Designing an antibody Fv against a Chitinophaga Aha1-like protein

A cysteine is the landmark of this site, lying on a strand between an isoleucine and a glycine, with acidic residues on the neighbouring strand and a helix nearby. It belongs to the Activator of Hsp90 ATPase homolog 1-like protein from Chitinophaga, and the sequence used may be just one domain.

Target: MDRIRCYFTVNGVSKEVIFQKLPHQPRVLAEVDDVQLEFELVPEEGAHICGQAQSVTSALTDRLEKVIKQYFS

Starting Fv: VH: EVQLVESGGGLVQPGGSLRLSCAASGFTLRSGYIHWVRQAPGKGLEWVASIYRSGSYTYYADSVKGRFTISADTSKNTAYLQMNSLRAEDTAVYYCARETRLYSSSKRLYWGQGTLVTVSS VL: DIQMTQSPSSLSASVGDRVTITCRASQSIEDYLAWYQQKPGKAPKLLIYSADTLESGVPSRFSGSRSGTDFTLTISSLQPEDFATYYCQQSELNPWTFGQGTKVEIK

The two are predicted to dock like this:
């Protein structure tokens, strides 16, 4: 599954997120709140955010890591 | 068993440069972030910089941006802080700290012993 | 930036006393709060993470709690080895920020 759109709640706020697995790389992009975030897929550990804007909260990025682990690991 | 050991601190004149090292042992710097946090004498803790170990993503406090550069060498299991254009207000004990992500999304820091940087004429 | 306001700045207490230190965040940080203990000349040591979770090896007399943006570290029965400065730290939003510290002195 290369690209998916998800809706879920973070801190009581509904979020639309578009995930895209990069071909031939252990990387997933997430588009949310007008920013693009980058996650590394680490064997046996799941997803780790490795590219983020300073305004993005840990509550959001931790939720995204959980979703990425579920769909792309 | 898990340790972070800072080195490279010392006395330097204003405008000078130093390079700090943070050697990790007892774990591999494969994932997560390494941070530098400083503490001026008799003062509190101030975050300085962070790096994602497996990539080139770096973040800096406004007070050091443009003067300090954080880096990592995964083959040596070591992070670095290159400090240029040093000022008296940079005088502090510099700690490196690792952020763990093993079981939880909770952010928490495990600290090295620190290395003292003194910037004085 | 999220400001963390700690109180009191210092306190003196006797061995066996219940000690309470508070930390207020300038905006919501959920449970992304840690407490550290720092003794003179030493690095900070993690006590509590996720607001109320005790780090492994930390004595059970230490506990943490949250009410909204107010966070509390409690030492239920102060011991001589608890003489230290205590810091809270938020990790919800970069840059991560610390409270100014609370120095606990044993009478």
């Amino acid at each position: 599954m290369d690209r998916i759109r998800c809706y879920f709640t973070v801190n009581g706020v509904s979020k639309e997120v578009i995930f895209q697995k990069l071909p031939h790389q252990p990387r997933v992009l997430a588009e949310v709140d007008d920013v693009q975030l980058e996650f590394e897929l680490v064997p046996e550990e799941g997803a780790h955010i490795c590219g983020q804007a300073q305004s993005v909260t840990s509550a959001l990025t931790d939720r995204l890591e959980k979703v990425i682990k579920q769909y792309f690991s | 068993e898990v340790q972070l050991v800072e080195s490279g601190g010392g006395l330097v004149q204003p405008g000078g440069s130093l390079r700090l090292s943070c050697a990790a042992s007892g774990f591999t710097l494969r994932s997560g972030y390494i941070h530098w946090v400083r503490q001026a004498p008799g003062k509190g803790l101030e975050w300085v910089a962070s790096i994602y170990r497996s990539g080139s993503y770096t973040y800096y406090a406004d007070s050091v941006k443009g003067r300090f550069t954080i880096s990592a060498d995964t083959s040596k299991n070591t992070a670095y802080l290159q400090m240029n254009s040093l000022r008296a207000e940079d005088t502090a004990v510099y700690y490196c700290a690792r952020e763990t992500r093993l079981y939880s999304s909770s952010k928490r820091l495990y600290w090295g012993q620190g290395t003292l940087v003194t910037v004085s004429s | 930036d999220i400001q963390m306001t700690q109180s009191p700045s210092s306190l003196s207490a006797s061995v066996g006393d219940r000690v309470t230190i508070t930390c207020r965040a300038s905006q919501s940080i959920e449970d992304y709060l840690a407490w550290y203990q720092q003794k003179p000349g030493k690095a900070p040591k993690l006590l509590i993470y996720s607001a109320d979770t005790l780090e492994s090896g930390v004595p059970s007399r230490f506990s943490g709690s949250r009410s909204g943006t107010d966070f509390t570290l409690t030492i239920s029965s102060l011991q001589p080895e608890d003489f230290a400065t205590y810091y809270c730290q938020q990790s919800e939003l970069n840059p991560w920020t610390f409270g100014q510290g609370t120095k606990v002195e044993i009478k």

All structures and outcomes here are computed at the modelled interface, and none is measured. Binder residues are marked heavy or light and numbered sequentially along each chain, without an antibody numbering scheme. Each design is built on and compared with the reference, meaning the best design so far.

Design 1 combines heavy K107L with light E92Y/L93E. Heavy K107 rests against target S58, light E92 touches target T57 and hydrogen-bonds to the backbone of S58 and A59, and light L93 lies on target S55 and T57. Should these substitutions be adopted, the target is predicted to be held far more weakly. No reliable pose emerges, so there are no new contacts to interpret, and the blame cannot be assigned to any one change.

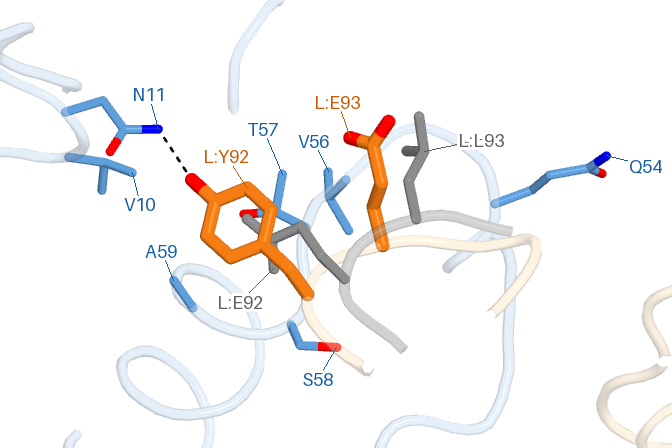
Light E92Y/L93E near target T57, S58 and A59, with old side chains in gray, new ones in orange and target residues in blue. In every panel, a dashed line is a polar contact in that particular model; a bond that most other predictions lack is treated as absent in the text.

Design 2 is heavy Y103S, in CDR-H3, where the tyrosine makes no lasting contact with the target. Judged against the reference, it confers essentially no change in predicted binding. The serine makes no contact either, so the ring appears dispensable. The starting design remains the reference.

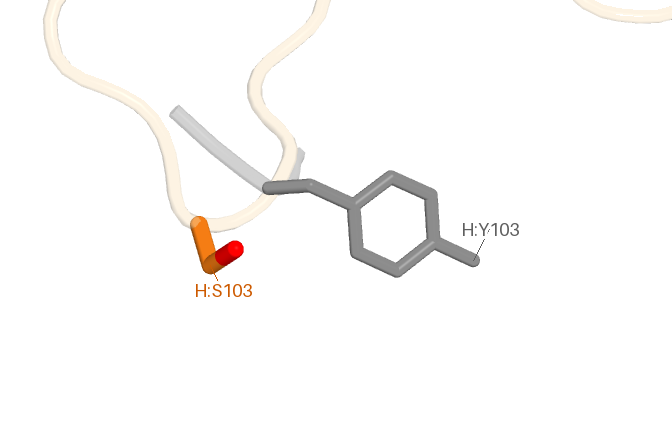
Heavy Y103S, with no target residue close enough to draw.

Design 3 is heavy Y52S. This CDR-H2 tyrosine hydrogen-bonds to target E40 and packs against E40, H48 and C50. After the substitution, the binder is expected to show a loss in affinity. Serine keeps a hydroxyl but holds no steady contact, probably because it takes the ring both to cover the strands and to carry that hydroxyl out to the glutamate.

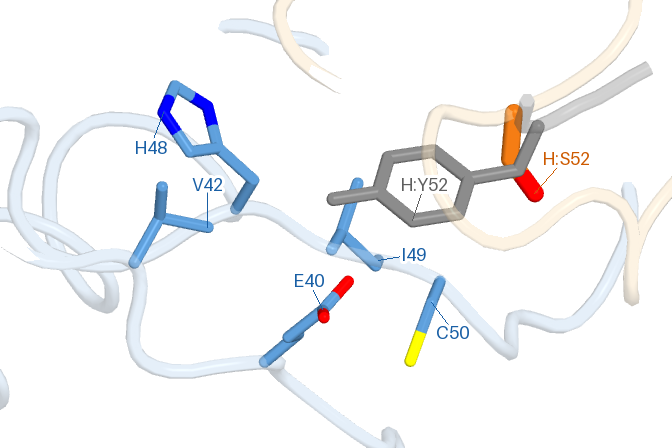
Heavy Y52S beside target E40, H48 and C50.

Design 4 is light Y32R. The CDR-L1 tyrosine lies against S58, A59 and D62 on the target helix and hydrogen-bonds to D62. With arginine there, the modelled binder likely binds far more loosely. That is despite a new salt bridge to target D62 and continued packing on S58 and A59. A flat, rigid ring may fit this helix in a way that a flexible charged chain cannot, and an exposed salt bridge often earns little.

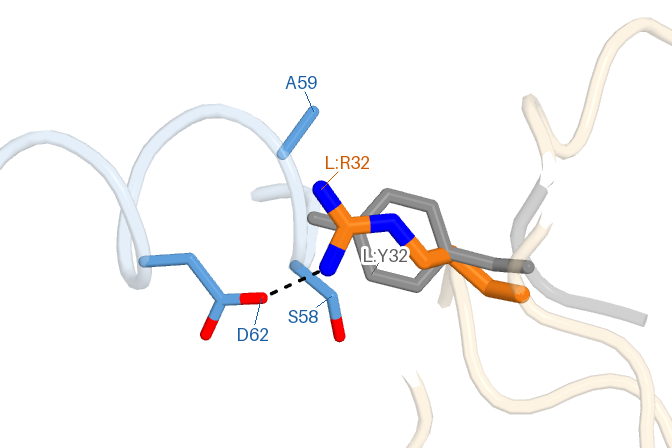
Light Y32R against target S58, A59 and D62.

Design 5 is heavy S106I, replacing a CDR-H3 serine that only grazes target D62. The prediction: binding flat versus the reference. Isoleucine finds no stable contact, so its extra hydrophobic surface seems to have nothing to bury against.

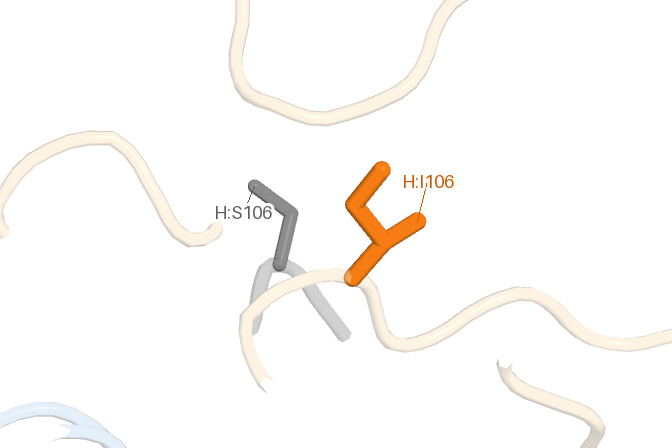
Heavy S106I, with no target residue within drawing range.

Design 6 is heavy R101Y, at a CDR-H3 arginine that forms a salt bridge with target E65. Against the target, this variant is computed to perform on par with the reference. The tyrosine packs on target H48 instead. Either the two interactions are worth about the same or neither matters much, and the arginine stays.

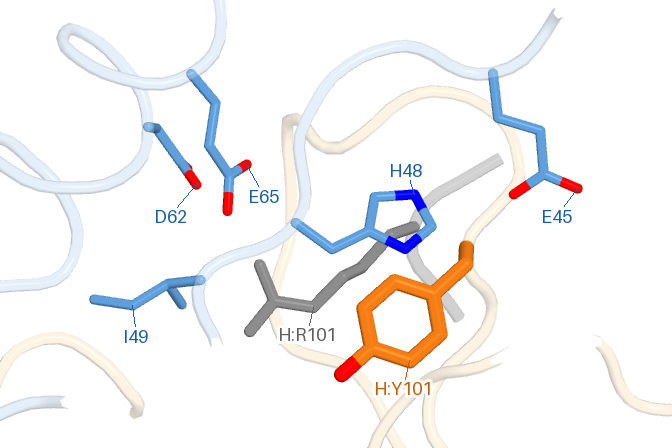
Heavy R101Y among target E45, H48 and E65.

Design 7 joins heavy Y52L/Y57N with light N94T. Heavy Y52 covers target E40, H48 and C50, heavy Y57 hydrogen-bonds to target E38 and packs on E38, C50 and G51, and light N94 brushes target Q52 and Q54. Should this set be adopted, a weaker hold on the target is predicted. Heavy L52 only skims target H48 and I49, heavy N57 touches target C50 and bonds to the G51 backbone, and light T94 has no steady partner. Heavy R53 gains a salt bridge to target E40. Given design 3, losing heavy Y52 is a plausible cause, though it is not isolated here.

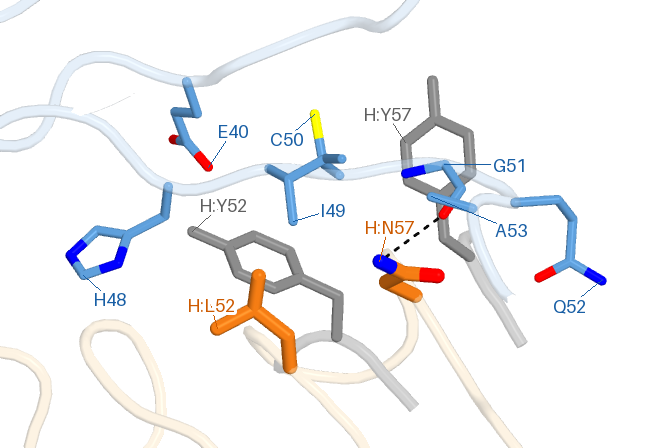
Heavy Y52L/Y57N along target E40, H48, I49, C50 and G51.

Design 8 is heavy Y57D/Y59L/L102H. Heavy Y57 sits on target E38, C50 and G51, heavy Y59 packs on target Q52 and bonds to its backbone, and heavy L102 has no regular contact. Judged against the reference, the trio confers improved predicted binding, and it becomes the new reference. Heavy D57 keeps the packing on target C50 and G51 and hydrogen-bonds to the A53 backbone, heavy L59 lies on target Q54, and heavy H102 stays out of contact. Smaller side chains may let CDR-H2 settle closer to the target backbone, but the credit belongs to the group.

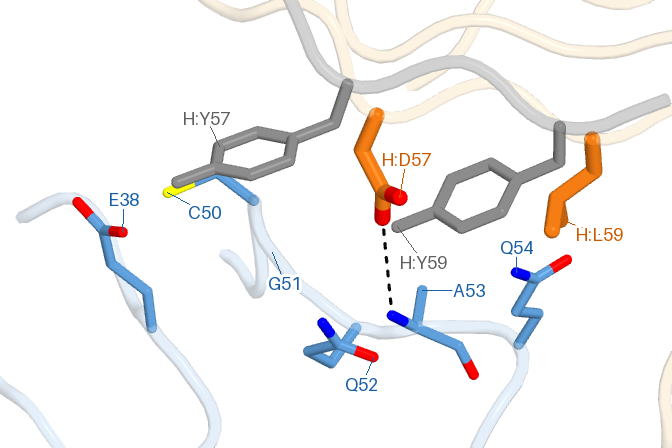
Heavy Y57D/Y59L near target E38, C50, G51, A53 and Q54.

Design 9 is heavy D57E, lengthening the aspartate that touches target C50 and G51 and bonds to the A53 backbone. After this substitution, the binder is predicted to lose affinity relative to the reference. Glutamate packs on target G51, Q52 and A53 and bonds to the backbone of Q52 and A53, but leaves C50. With the charge unchanged, the likely costs are that lost packing and a more flexible chain to pin down. Heavy D57 stays.

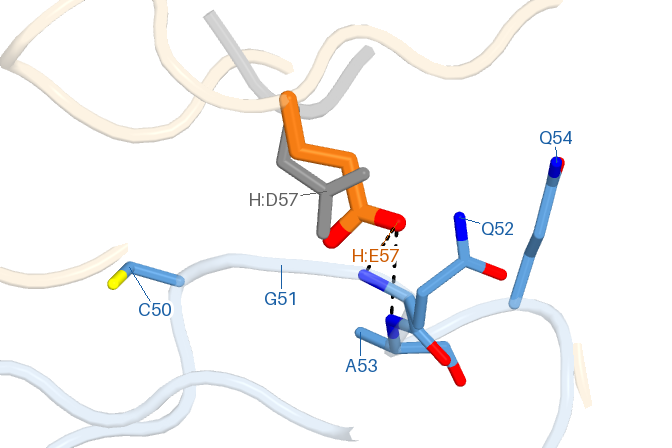
Heavy D57E beside target C50, G51, Q52 and A53.

Design 10 is light S91T, in CDR-L3, where the serine hydrogen-bonds through its backbone to target S58. The modelled binder likely binds as before. Threonine makes the same bond, which fits a contact that depends on the main chain and tolerates an added methyl group. The reference is unchanged.

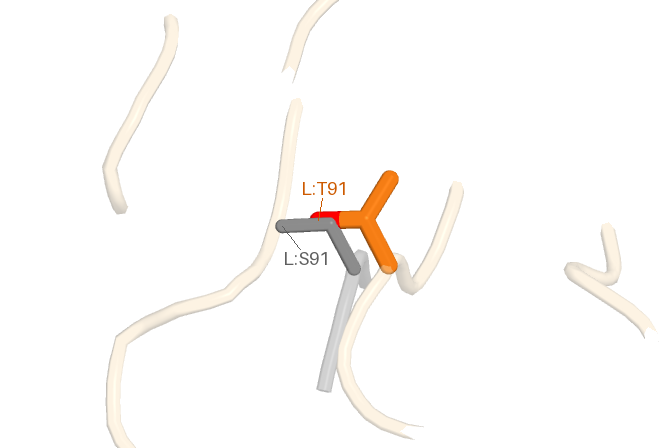
Light S91T, shown without target residues because none is near enough to draw.

Design 11 is light E92Y alone. The glutamate packs on target T57, pairs backbone to backbone with S58 and also bonds to the backbone of S58 and A59. The computed result: binding level with the reference, which keeps its glutamate. Tyrosine preserves the T57 packing and the main-chain bonding to S58, giving up A59 and adding a hydrogen bond to target N11. Heavy Y33 also picks up target A53. This hints that the other substitutions, or the combination, caused the loss in design 1, although the background differs.

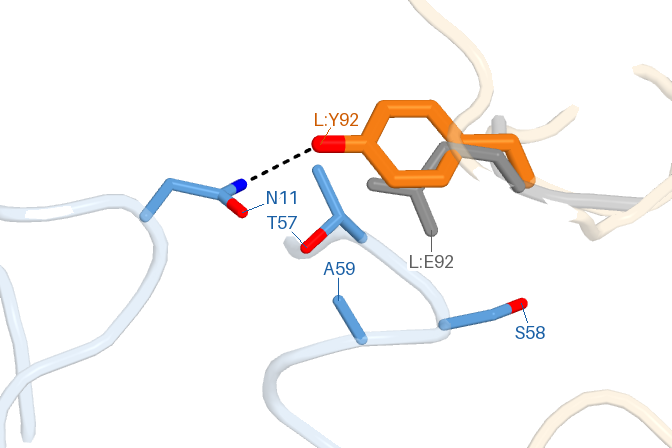
Light E92Y with target N11, T57, S58 and A59.

Design 12 is light N94Y, at a CDR-L3 asparagine that now just reaches target A53 and Q54. Against the target, this variant is predicted to perform better, and it takes over as the reference. The tyrosine packs on both residues, while heavy Y52 adds contact with target I49. The ring probably fills space that asparagine leaves open and that the small threonine of design 7 does not span.

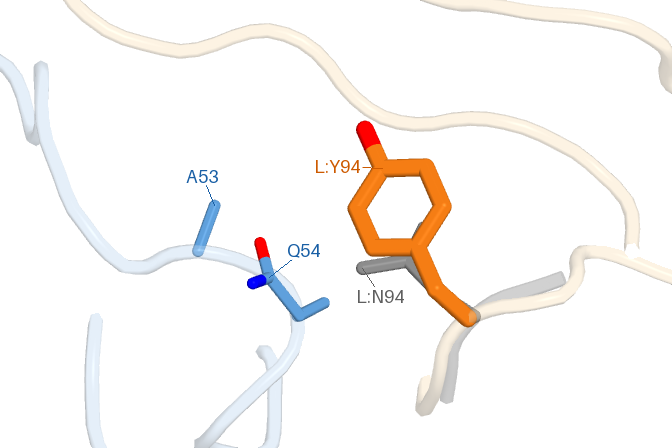
Light N94Y next to target A53 and Q54.

Design 13 is heavy Y33I, changing the CDR-H1 tyrosine that rests on target I49. Should it be adopted, the target is expected to be held much more weakly. Isoleucine makes no persistent contact, and heavy Y52 loses its hydrogen bond to target E40 and its packing on H48 and C50. New contacts, from heavy Y52 to target A53, heavy R53 to target H48 and the heavy Y60 backbone to target Q54, do not compensate. Heavy Y33 seems to help keep CDR-H2 in register on the strand.

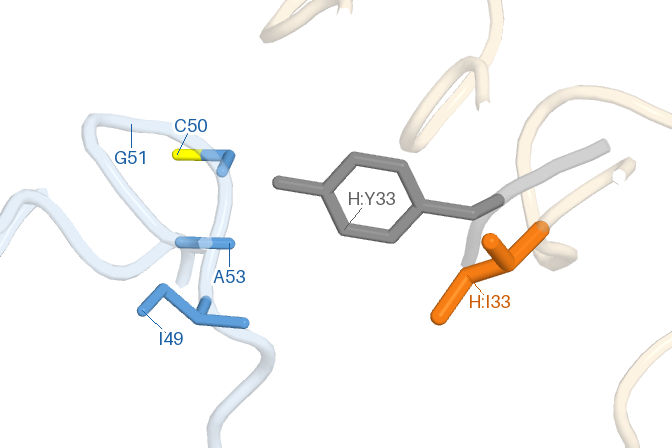
Heavy Y33I near target I49, C50, G51 and A53.

Design 14 returns to heavy R101Y. In this reference the arginine packs on target E45 and H48 and forms its salt bridge with E45. Judged against that, the substitution leaves predicted binding about the same and is not kept. Tyrosine retains only the packing on target E45. The arginine's change of partner since design 6 suggests a mobile side chain at the rim of the interface.

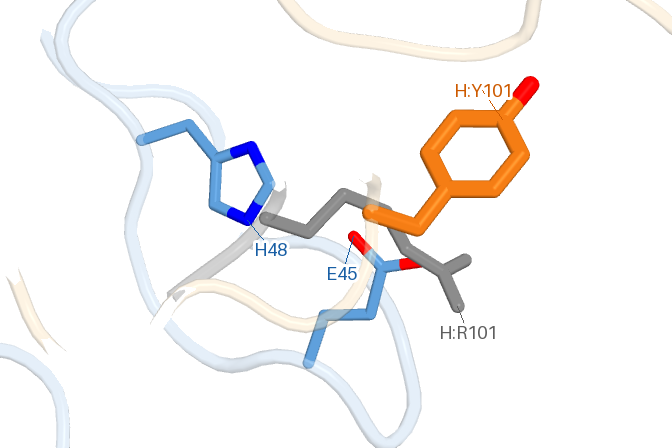
Heavy R101Y beside target E45 and H48.

Design 15 is heavy K107R, at a CDR-H3 lysine that now forms a salt bridge with target D62. After the substitution, the binder shows a predicted gain in affinity and becomes the reference. Arginine makes the same salt bridge, so the contacts alone do not explain the gain. Its flat guanidinium group may meet the carboxylate with better geometry than the lysine amine does.

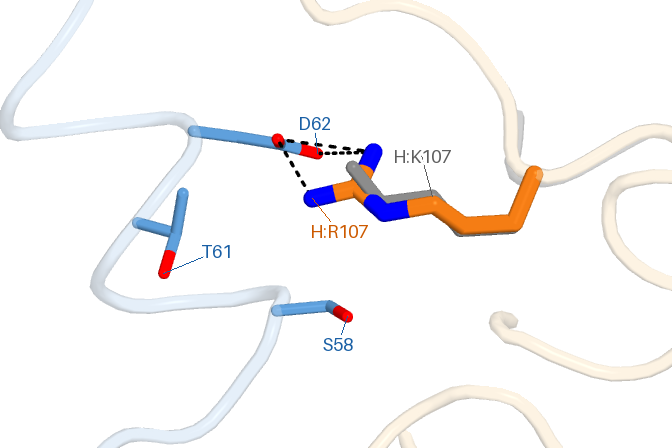
Heavy K107R near target S58, T61 and D62.

Design 16 is heavy Y33K, where the tyrosine now packs on target H48 and I49. With lysine, the binder likely binds far more loosely in the model. The lysine has no steady contact, heavy Y52 comes off target E40 and I49, and heavy S56 loses its bond to the target C50 backbone. Heavy R53 reaches target E40, heavy R107 target T61 and light E30 target N11, without rescuing the result. A hydrophobic and a charged replacement both disturb CDR-H2, which points to a need for the ring's shape.

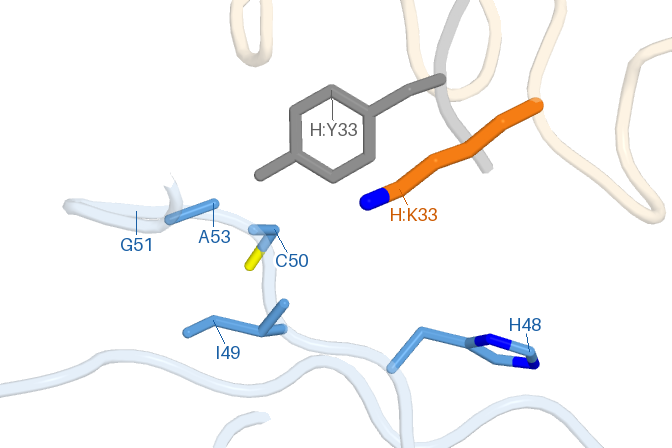
Heavy Y33K facing target H48, I49, C50 and G51.

Design 17 puts light E92Y on the current reference, where the glutamate still touches target T57 and bonds to the backbone of S58 and A59. The prediction: no real change in binding, so the reference stands. Tyrosine again keeps target T57 and S58 and drops A59, while the heavy S105 backbone gains a bond to target D62. The main chain appears to do most of the work at light position 92.

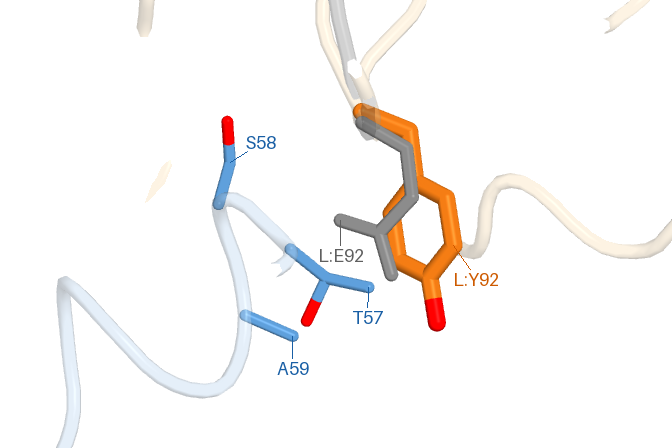
Light E92Y over target T57, S58 and A59.

Design 18 is heavy L29F, at a CDR-H1 leucine with no sustained target contact. Against the target, the variant is computed to perform about as well as the reference, and it is not carried forward. Phenylalanine does not engage the target either, so the swap is probably absorbed within the antibody.

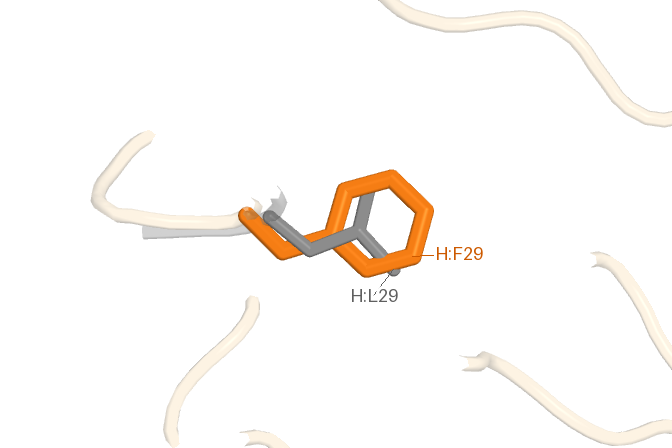
Heavy L29F, too far from the target for any of its residues to be drawn.

The best overall is design 15, which carries heavy Y57D/Y59L/L102H/K107R and light N94Y. It is predicted to bind far better than the starting Fv, and its interface is modelled with confidence.

Final Fv: VH: EVQLVESGGGLVQPGGSLRLSCAASGFTLRSGYIHWVRQAPGKGLEWVASIYRSGSDTLYADSVKGRFTISADTSKNTAYLQMNSLRAEDTAVYYCARETRHYSSSRRLYWGQGTLVTVSS VL: DIQMTQSPSSLSASVGDRVTITCRASQSIEDYLAWYQQKPGKAPKLLIYSADTLESGVPSRFSGSRSGTDFTLTISSLQPEDFATYYCQQSELYPWTFGQGTKVEIK

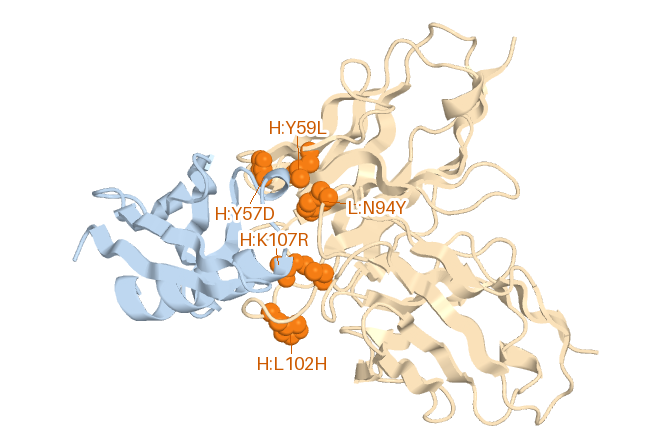
The final complex, with the target in pale blue, the binder in pale orange and side chains that differ from the start as orange spheres.

For this target, the predictions favor aromatic rings over both the strands and the helix. Heavy Y33 and Y52 together cover target E40 and H48 through C50, light Y32 lies on target S58, A59 and D62, and light Y94 adds packing on target A53 and Q54. Around them, the models prefer a short aspartate to glutamate at heavy 57, where it meets the target backbone at Q52 and A53, and arginine to lysine at heavy 107, opposite target D62. Heavy L59 on target Q54 belongs to a favorable set but is untested alone. Light 91 and 92 hold target S58 largely through backbone bonds and allow some side-chain variation.

The predictions argue against trading heavy Y33, heavy Y52 or light Y32 for smaller, aliphatic or charged residues, even when a new salt bridge appears. They also show little to gain from the substitutions tried at heavy 29, 101, 103 and 106, which sit at the rim or away from the target.